Our target is the SUEL-type lectin domain of Arabidopsis thaliana beta-galactosidase 13: DDVHLTANLKCSGTKKISAVEFASFGNPNGTCGNFTLGSCNAPVSKKVVEKYCLGKAECVIPVNKSTFEQDKKDSCPKVEKKLAVQVKCG

We start from this antibody Fv: VH: QVQLVQSGAEVKKPGSSVKVSCKASGYTFTSYGISWVRQAPGQGLEYLGIINPYNGGTNYNEKFKGRVTITADKSTSTAYMELSSLRSEDTAVYYCARDNPYDIGFIVSLRVWGQGTMVTVSS VL: DVVMTQSPLSLPVTLGQPASISCRSSQSLDDSDGFALIYWFQQRPGQSPRRLIYEVSDRASGVPDRFSGSGSGTDFTLKISRVEAEDVGVYYCMQDTVRGVTFGQGTKLEIK

Co-folded model of the target and the binder:
Amino acid sequence: DDVHLTANLKCSGTKKISAVEFASFGNPNGTCGNFTLGSCNAPVSKKVVEKYCLGKAECVIPVNKSTFEQDKKDSCPKVEKKLAVQVKCG
Amino acid sequence: QVQLVQSGAEVKKPGSSVKVSCKASGYTFTSYGISWVRQAPGQGLEYLGIINPYNGGTNYNEKFKGRVTITADKSTSTAYMELSSLRSEDTAVYYCARDNPYDIGFIVSLRVWGQGTMVTVSS
Amino acid sequence: DVVMTQSPLSLPVTLGQPASISCRSSQSLDDSDGFALIYWFQQRPGQSPRRLIYEVSDRASGVPDRFSGSGSGTDFTLKISRVEAEDVGVYYCMQDTVRGVTFGQGTKLEIK
């Protein structure tokens, strides 16, 4: 039951996303600068964010199961899923 | 049942182009990426690229960028791969494969494969 | 480019015995969390390839549990616990990173 949620990331000036410092699709905790994994995390999360964002000044990441879970693999079916992302600009 | 049916074998001369089709059925065509992979006779597999049929976005293996063009026609549920400036070393079986849902950012998984199309390049 | 090197290239196996195929990458495939995108494919004689394993160790739908995948970093392994006659074919590993998608050169499994 995916809503068309997106995560929009943009670096200021001429900078580009040089690294993905944190990424978790599942039930991550915390706020920017202090993110931690929850009990539920799609293991592909960082790889997905890297594919959308590395080397780019901005990127738009769909926040839904199909983006982060291959072959309908969902080890946390009753968890409301969200995405936390922190990138480094350079 | 998910099916990918490819066009028939082709014999081409060096310097020409070939366009291979891949007709999809059994699922919503625009919901999944379509990747292309080739296999030269007696050799291993080589990735060519992927298309998002919903928006037409593509990502190509850098080795083939400039020679390969992947397109999709939503109205016929058909993807195409065109390879230009053919050389004898392009002789191969060309496969299409249904990949992950289109919104997974071009992560390549090659879930369901077509039957293959033999392209022979000879003078 | 990430080079994937498989060993052995030819693997004769007695029916019912285990088989093991190695795939080594030229650089670490792990992200900072230790996760890699590694896949295994089987190509039976005269057929198109078939996905066996995705995300290092997850079996694709319809793949028997005698197939398992493992590994991290630069070293990944496909194991078949009991080889059956239908397992004859060529096995390929594949990696997916931002540097591109590459396959190993293949391992031909034969019943001796």

The site centres on a target helix bearing Val44, Val48 and Tyr52 among Lys46, Lys47 and Lys51, together with a loop carrying Gln70, Asp71 and Lys73. Binder residues are marked VH or VL and numbered sequentially along each chain; unmarked residues belong to the target. All structures and binding effects here are computed, not measured. Each step mutates the incumbent, our best design so far.

## Step 1

We begin with VL Phe35→Ala, VL Leu37→Tyr and VL Ala60→Lys, and get a predicted loss. Originally, VL Phe35 rests against Pro43 and Val44, and VL Leu37 against Val44 and Lys47. Disturbing that nonpolar cover may be costly, but the new pose is uncertain.

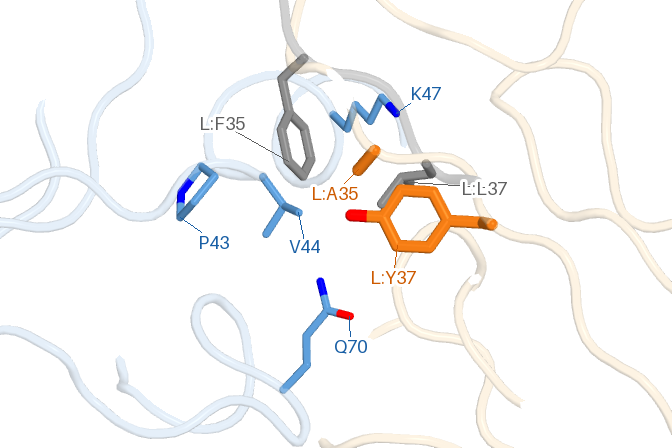
VL Leu37→Tyr and VL Phe35→Ala near Pro43, Val44 and Lys47, with old side chains gray, new ones orange and target residues blue. Each close-up shows one of several predicted models, with close polar atoms joined by dashes; the text follows the consensus of the predictions, so the two can differ.

## Step 2

VH Gly57→Asn, VH Gly105→Pro and VL Ala60→Ser leave the prediction about level. Proline trades glycine's backbone hydrogen bond to Tyr52 for packing against Val48, Lys51 and Tyr52, while VH Asp103 loses hydrogen bonds. Perhaps these effects cancel.

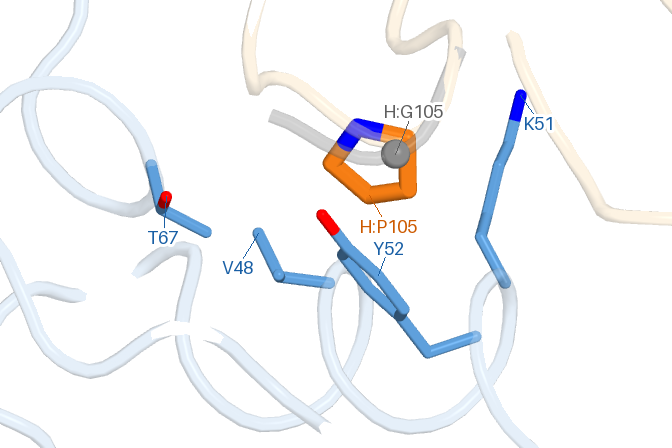
VH Gly105→Pro beside Val48, Lys51 and Tyr52.

## Step 3

VH Gly105→Ser with VL Thr97→Asp gives a slight predicted gain, and both carry forward. Serine lies against Tyr52, and aspartate forms a salt bridge with Lys47, which threonine only grazed. That charge pairing, plus new bridges to Lys72, may outweigh the hydrogen bonds lost to Tyr52 and Gln70.

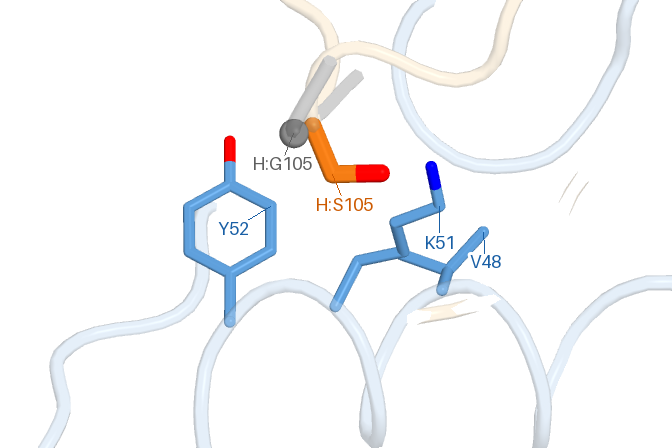
VH Gly105→Ser beside Val48, Lys51 and Tyr52.

## Step 4

Next come VH Pro101→Asp, VH Val108→Gln and VL Asp96→Glu: a large predicted loss. In the incumbent, VH Pro101 touches Ser66 and VL Asp96 pairs with Lys51. Without a reliable new pose, we cannot assign blame.

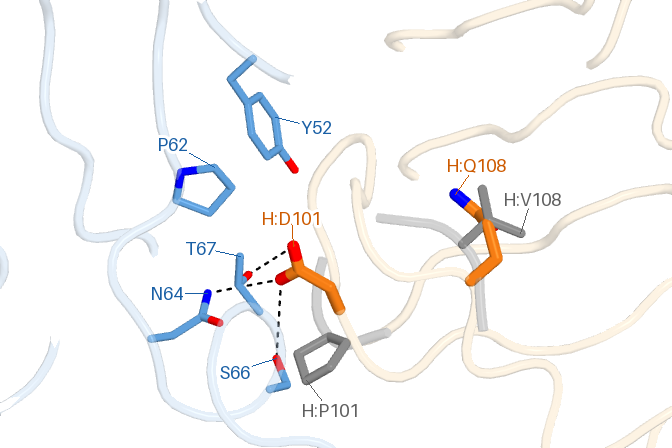
VH Pro101→Asp and VH Val108→Gln near Tyr52 and Ser66, with the old binder overlaid on the new pose.

## Step 5

A predicted loss follows VH Ser109→Thr, VL Phe35→Tyr and VL Asp97→Ser. The new contacts are unclear, but neutral serine cannot keep the salt bridge to Lys47, which may contribute.

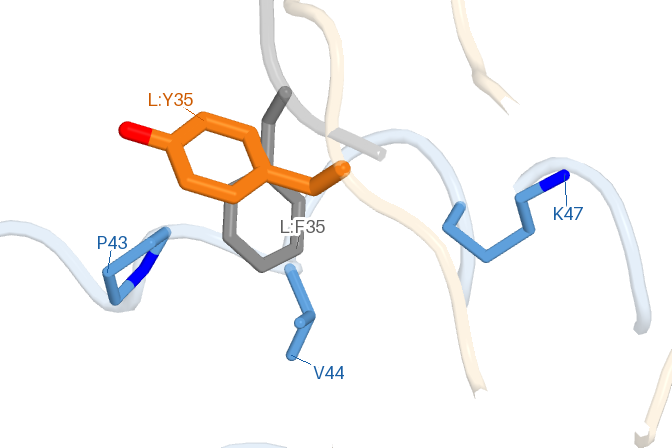
VL Phe35→Tyr near Pro43, Val44 and Lys47.

## Step 6

With VH Asp103→Arg, VH Ile107→Leu and VL Asp58→Gln, predicted binding hardly moves. Arginine reaches His4, and leucine adds Val44 to the existing Val48 contact. Possibly offsetting this, VL position 58 swaps a Lys72 salt bridge for a Lys73 hydrogen bond.

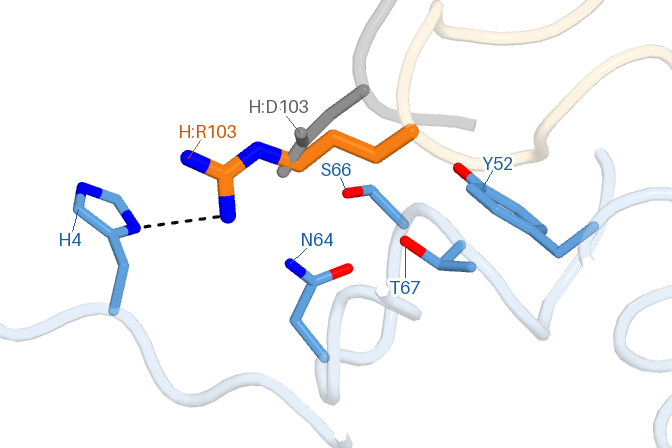
VH Asp103→Arg among His4, Tyr52, Ser66 and Thr67.

## Step 7

VH Asp103→Thr, VL Leu29→Asp and VL Asp97→Tyr bring a predicted loss. Beforehand, VH Asp103 bonds to Asn64 and Thr67, and both VL residues hold Lys47. Those polar links may suffer, though the variant cannot be placed with confidence.

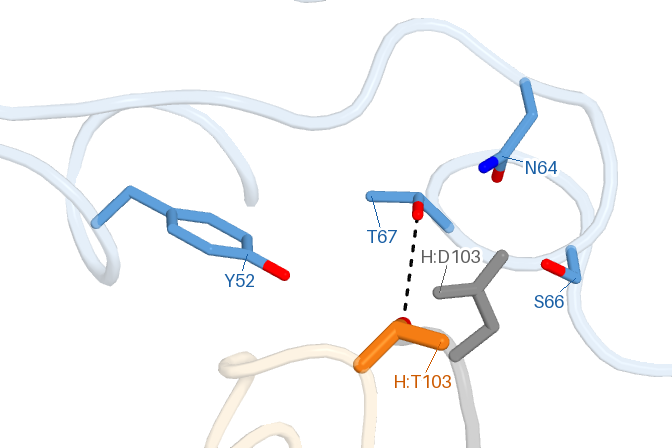
VH Asp103→Thr near Asn64, Ser66 and Thr67.

## Step 8

Now take VL Tyr39→Thr, VL Tyr54→Thr and VL Asp97→Gln. The predicted loss is large. VL Tyr39 normally hydrogen-bonds to Gln70, and VL Tyr54 covers Asp71 and Lys72. Threonine is probably too short for either job, and glutamine removes a charge facing Lys47, but no dependable pose confirms this.

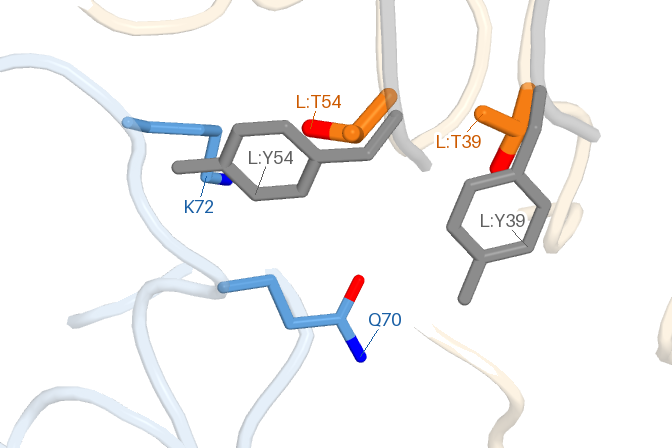
VL Tyr54→Thr and VL Tyr39→Thr near Gln70 and Lys72, with the old binder overlaid on the new pose.

## Step 9

VH Ser105→Tyr, VL Phe35→Tyr and VL Ala36→Ser amount to a predicted tie. The VH tyrosine keeps Tyr52 and adds Lys51 and Lys56, while VL Tyr39 loses its Gln70 bond. VL Tyr35 still covers Pro43 and Val44, suggesting either aromatic ring fits.

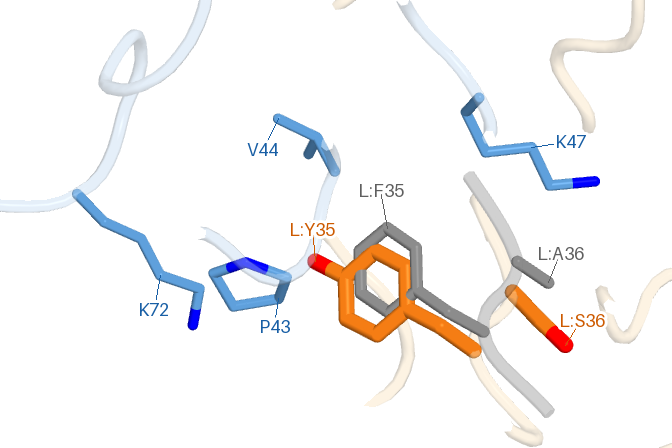
VL Phe35→Tyr and VL Ala36→Ser near Pro43, Val44 and Lys47.

## Step 10

VH Ser31→Asp, VH Pro101→Asp and VH Ile107→Leu yield a predicted gain and a new incumbent. Where isoleucine met Val48, leucine, branching farther from the backbone, also reaches Val44 and Gln70. VH Asp31 has no steady partner and VH Asp101 sits near the like-charged Asp71, so packing is the visible improvement, though not necessarily the cause.

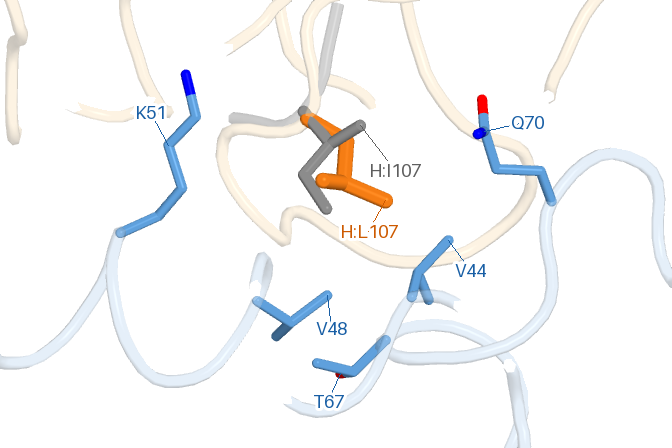
VH Ile107→Leu among Val44, Val48 and Gln70.

## Step 11

For VH Asp101→Pro, VH Tyr102→Lys and VL Asp58→Asn, we see a predicted loss. Neither new VH residue makes much contact. Asparagine reduces the Lys73 salt bridge to a hydrogen bond, a plausible cost that we cannot isolate.

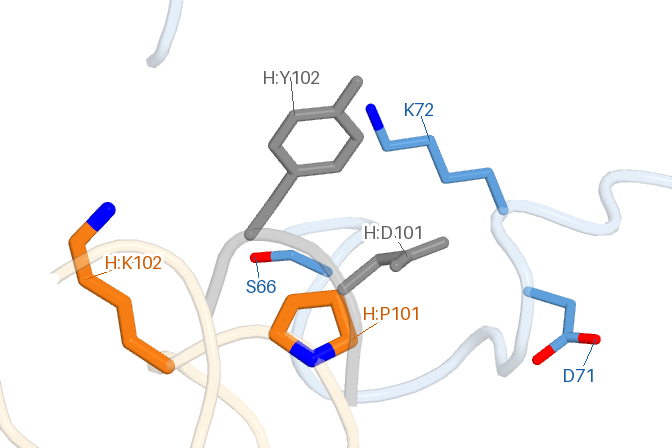
VH Asp101→Pro and VH Tyr102→Lys near Ser66 and Asp71.

## Step 12

Two reversions, VH Ser105→Gly and VH Leu107→Ile, make little predicted difference. Glycine gives up serine's packing, and isoleucine touches Val48 and Lys51 but misses Val44 and Gln70. So leucine alone may not explain step 10. The incumbent stays.

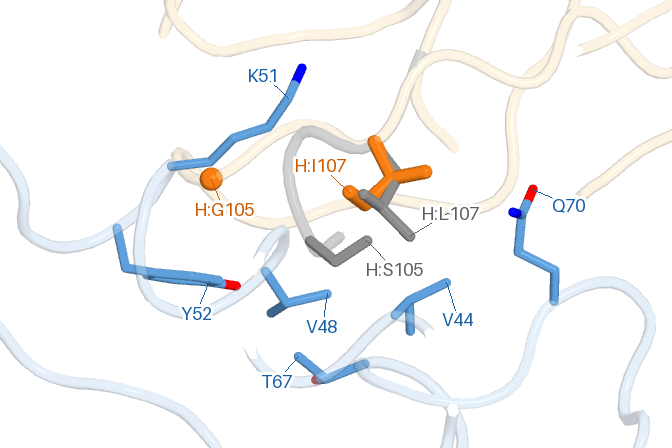
VH Leu107→Ile and VH Ser105→Gly near Val44, Val48 and Tyr52.

## Step 13

VH Tyr102→Arg, VH Phe106→Gly and VL Asp96→Glu produce a large predicted gain, and we keep all three. Glutamate preserves the Lys51 salt bridge, and the discarded rings only brushed the target. Elsewhere, VH Asp103 engages Tyr52 and VH Asn100 meets Gln70. Perhaps glycine lets this loop, CDR-H3, settle better; the mutated residues' own contacts do not explain so large an effect.

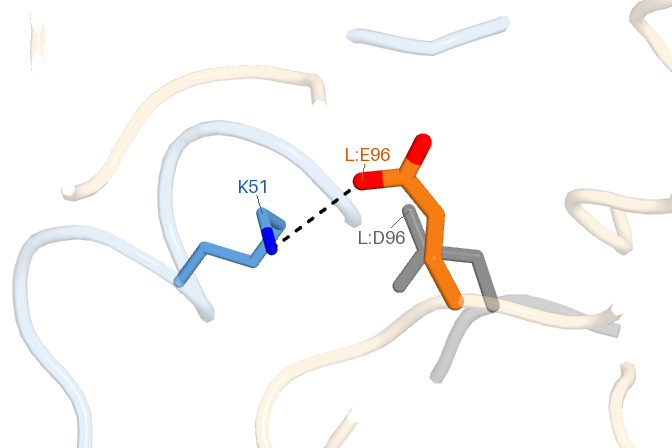
VL Asp96→Glu beside Lys51.

## Step 14

Pairing VH Ser109→Thr with VL Asp97→Thr leads to a predicted loss. VH Thr109 touches Gln70 without serine's hydrogen bond. VL Asp97 by now only skims Lys47 and Lys51, but removing its charge could still weaken longer-range attraction.

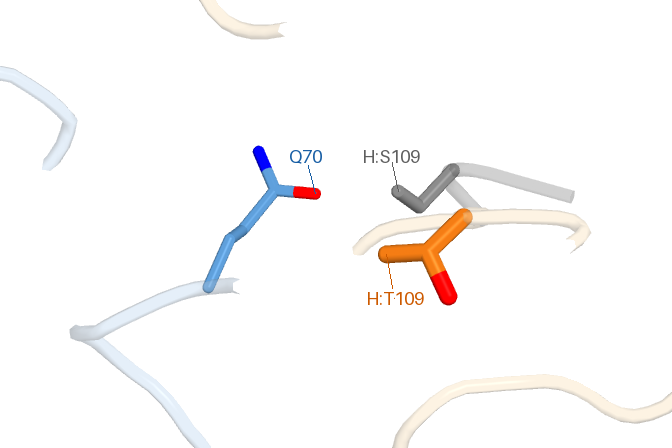
VH Ser109→Thr beside Gln70.

## Step 15

VH Ser105→Met and VL Val98→Glu register a predicted loss. Methionine retains the Tyr52 contact. Glutamate is the likelier problem: where valine nestled against Glu50, Lys51 and Leu54, it sets a negative charge beside Glu50.

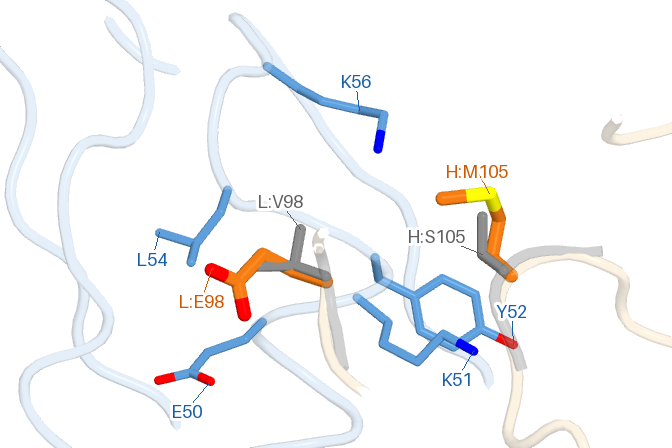
VL Val98→Glu and VH Ser105→Met near Glu50, Tyr52 and Leu54.

## Step 16

Combine VH Asp101→Pro, VH Leu107→Ile and VL Asp33→Asn, and a large predicted loss results. Asparagine forfeits the Lys46 salt bridge, and isoleucine leaves Val44 and Val48. Since isoleucine was tolerated in step 12, suspicion falls more on the missing charge or the rigid proline.

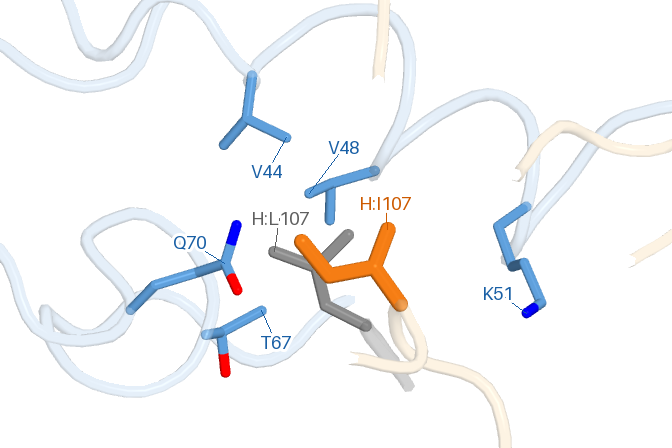
VH Leu107→Ile near Val44, Val48 and Gln70.

## Step 17

VH Ser105→Pro, VH Gly106→Phe and VL Asp97→Thr give a large predicted loss. Proline still meets Tyr52, but phenylalanine finds little to touch, and VH Asp103 keeps only a backbone bond to Tyr52. A stiffer loop, the removed charge, or both may be responsible.

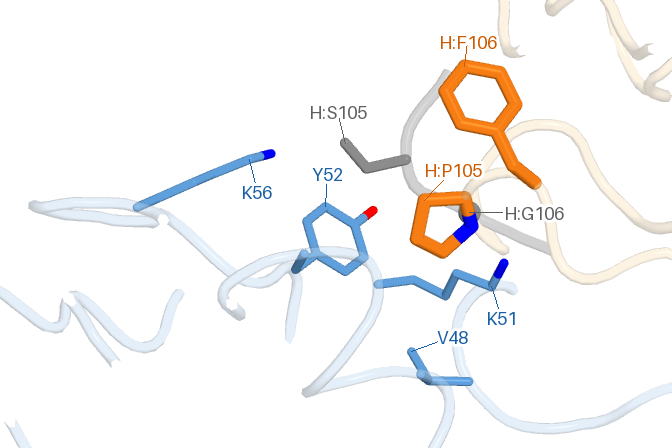
VH Ser105→Pro and VH Gly106→Phe near Lys51 and Tyr52.

## What the predictions favor

The best design comes from step 13, a large predicted gain over the start, with a confidently modelled interface: VH: QVQLVQSGAEVKKPGSSVKVSCKASGYTFTDYGISWVRQAPGQGLEYLGIINPYNGGTNYNEKFKGRVTITADKSTSTAYMELSSLRSEDTAVYYCARDNDRDISGLVSLRVWGQGTMVTVSS VL: DVVMTQSPLSLPVTLGQPASISCRSSQSLDDSDGFALIYWFQQRPGQSPRRLIYEVSDRASGVPDRFSGSGSGTDFTLKISRVEAEDVGVYYCMQEDVRGVTFGQGTKLEIK

It carries VH Asp31, Asp101, Arg102, Ser105, Gly106 and Leu107, plus VL Glu96 and VL Asp97. No mutation was tested alone, so individual credit remains an inference.

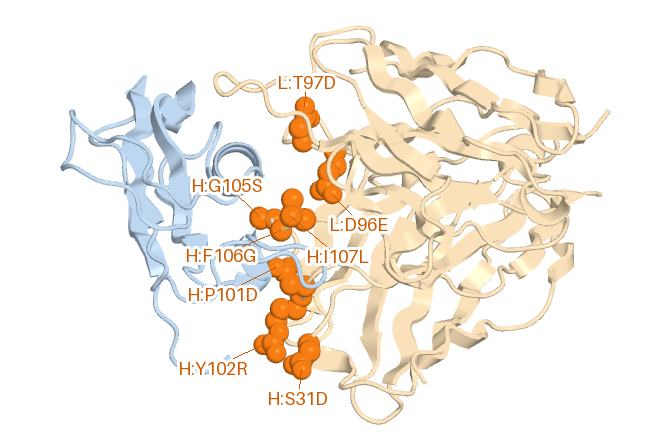
The final complex, target pale blue and binder pale orange, with mutated side chains as orange spheres.

So what does this target want? First, the predictions favor acids facing its lysines: VL Asp33 at Lys46, VL Glu96 at Lys51, VL Glu55 and VL Asp58 at Lys73, and VL Asp97 near Lys47. Asp71 takes the opposite charge, from VH Arg111 and VL Arg51.

Second, they favor nonpolar cover for the helix: an aromatic ring at VL 35, a branched aliphatic side chain at VH 107, and valine at VL 98.

Third, they favor hydrogen bonds to Gln70 from VH Ser109 and VL Tyr39, with VL Tyr54 alongside, and a loop containing VH Gly106 that brings VH Asp103 to Tyr52.

They argue against neutralizing the lysine-facing acids, shrinking the contacting VL aromatics, placing an acid beside Glu50, or returning proline to VH 101 or phenylalanine to VH 106.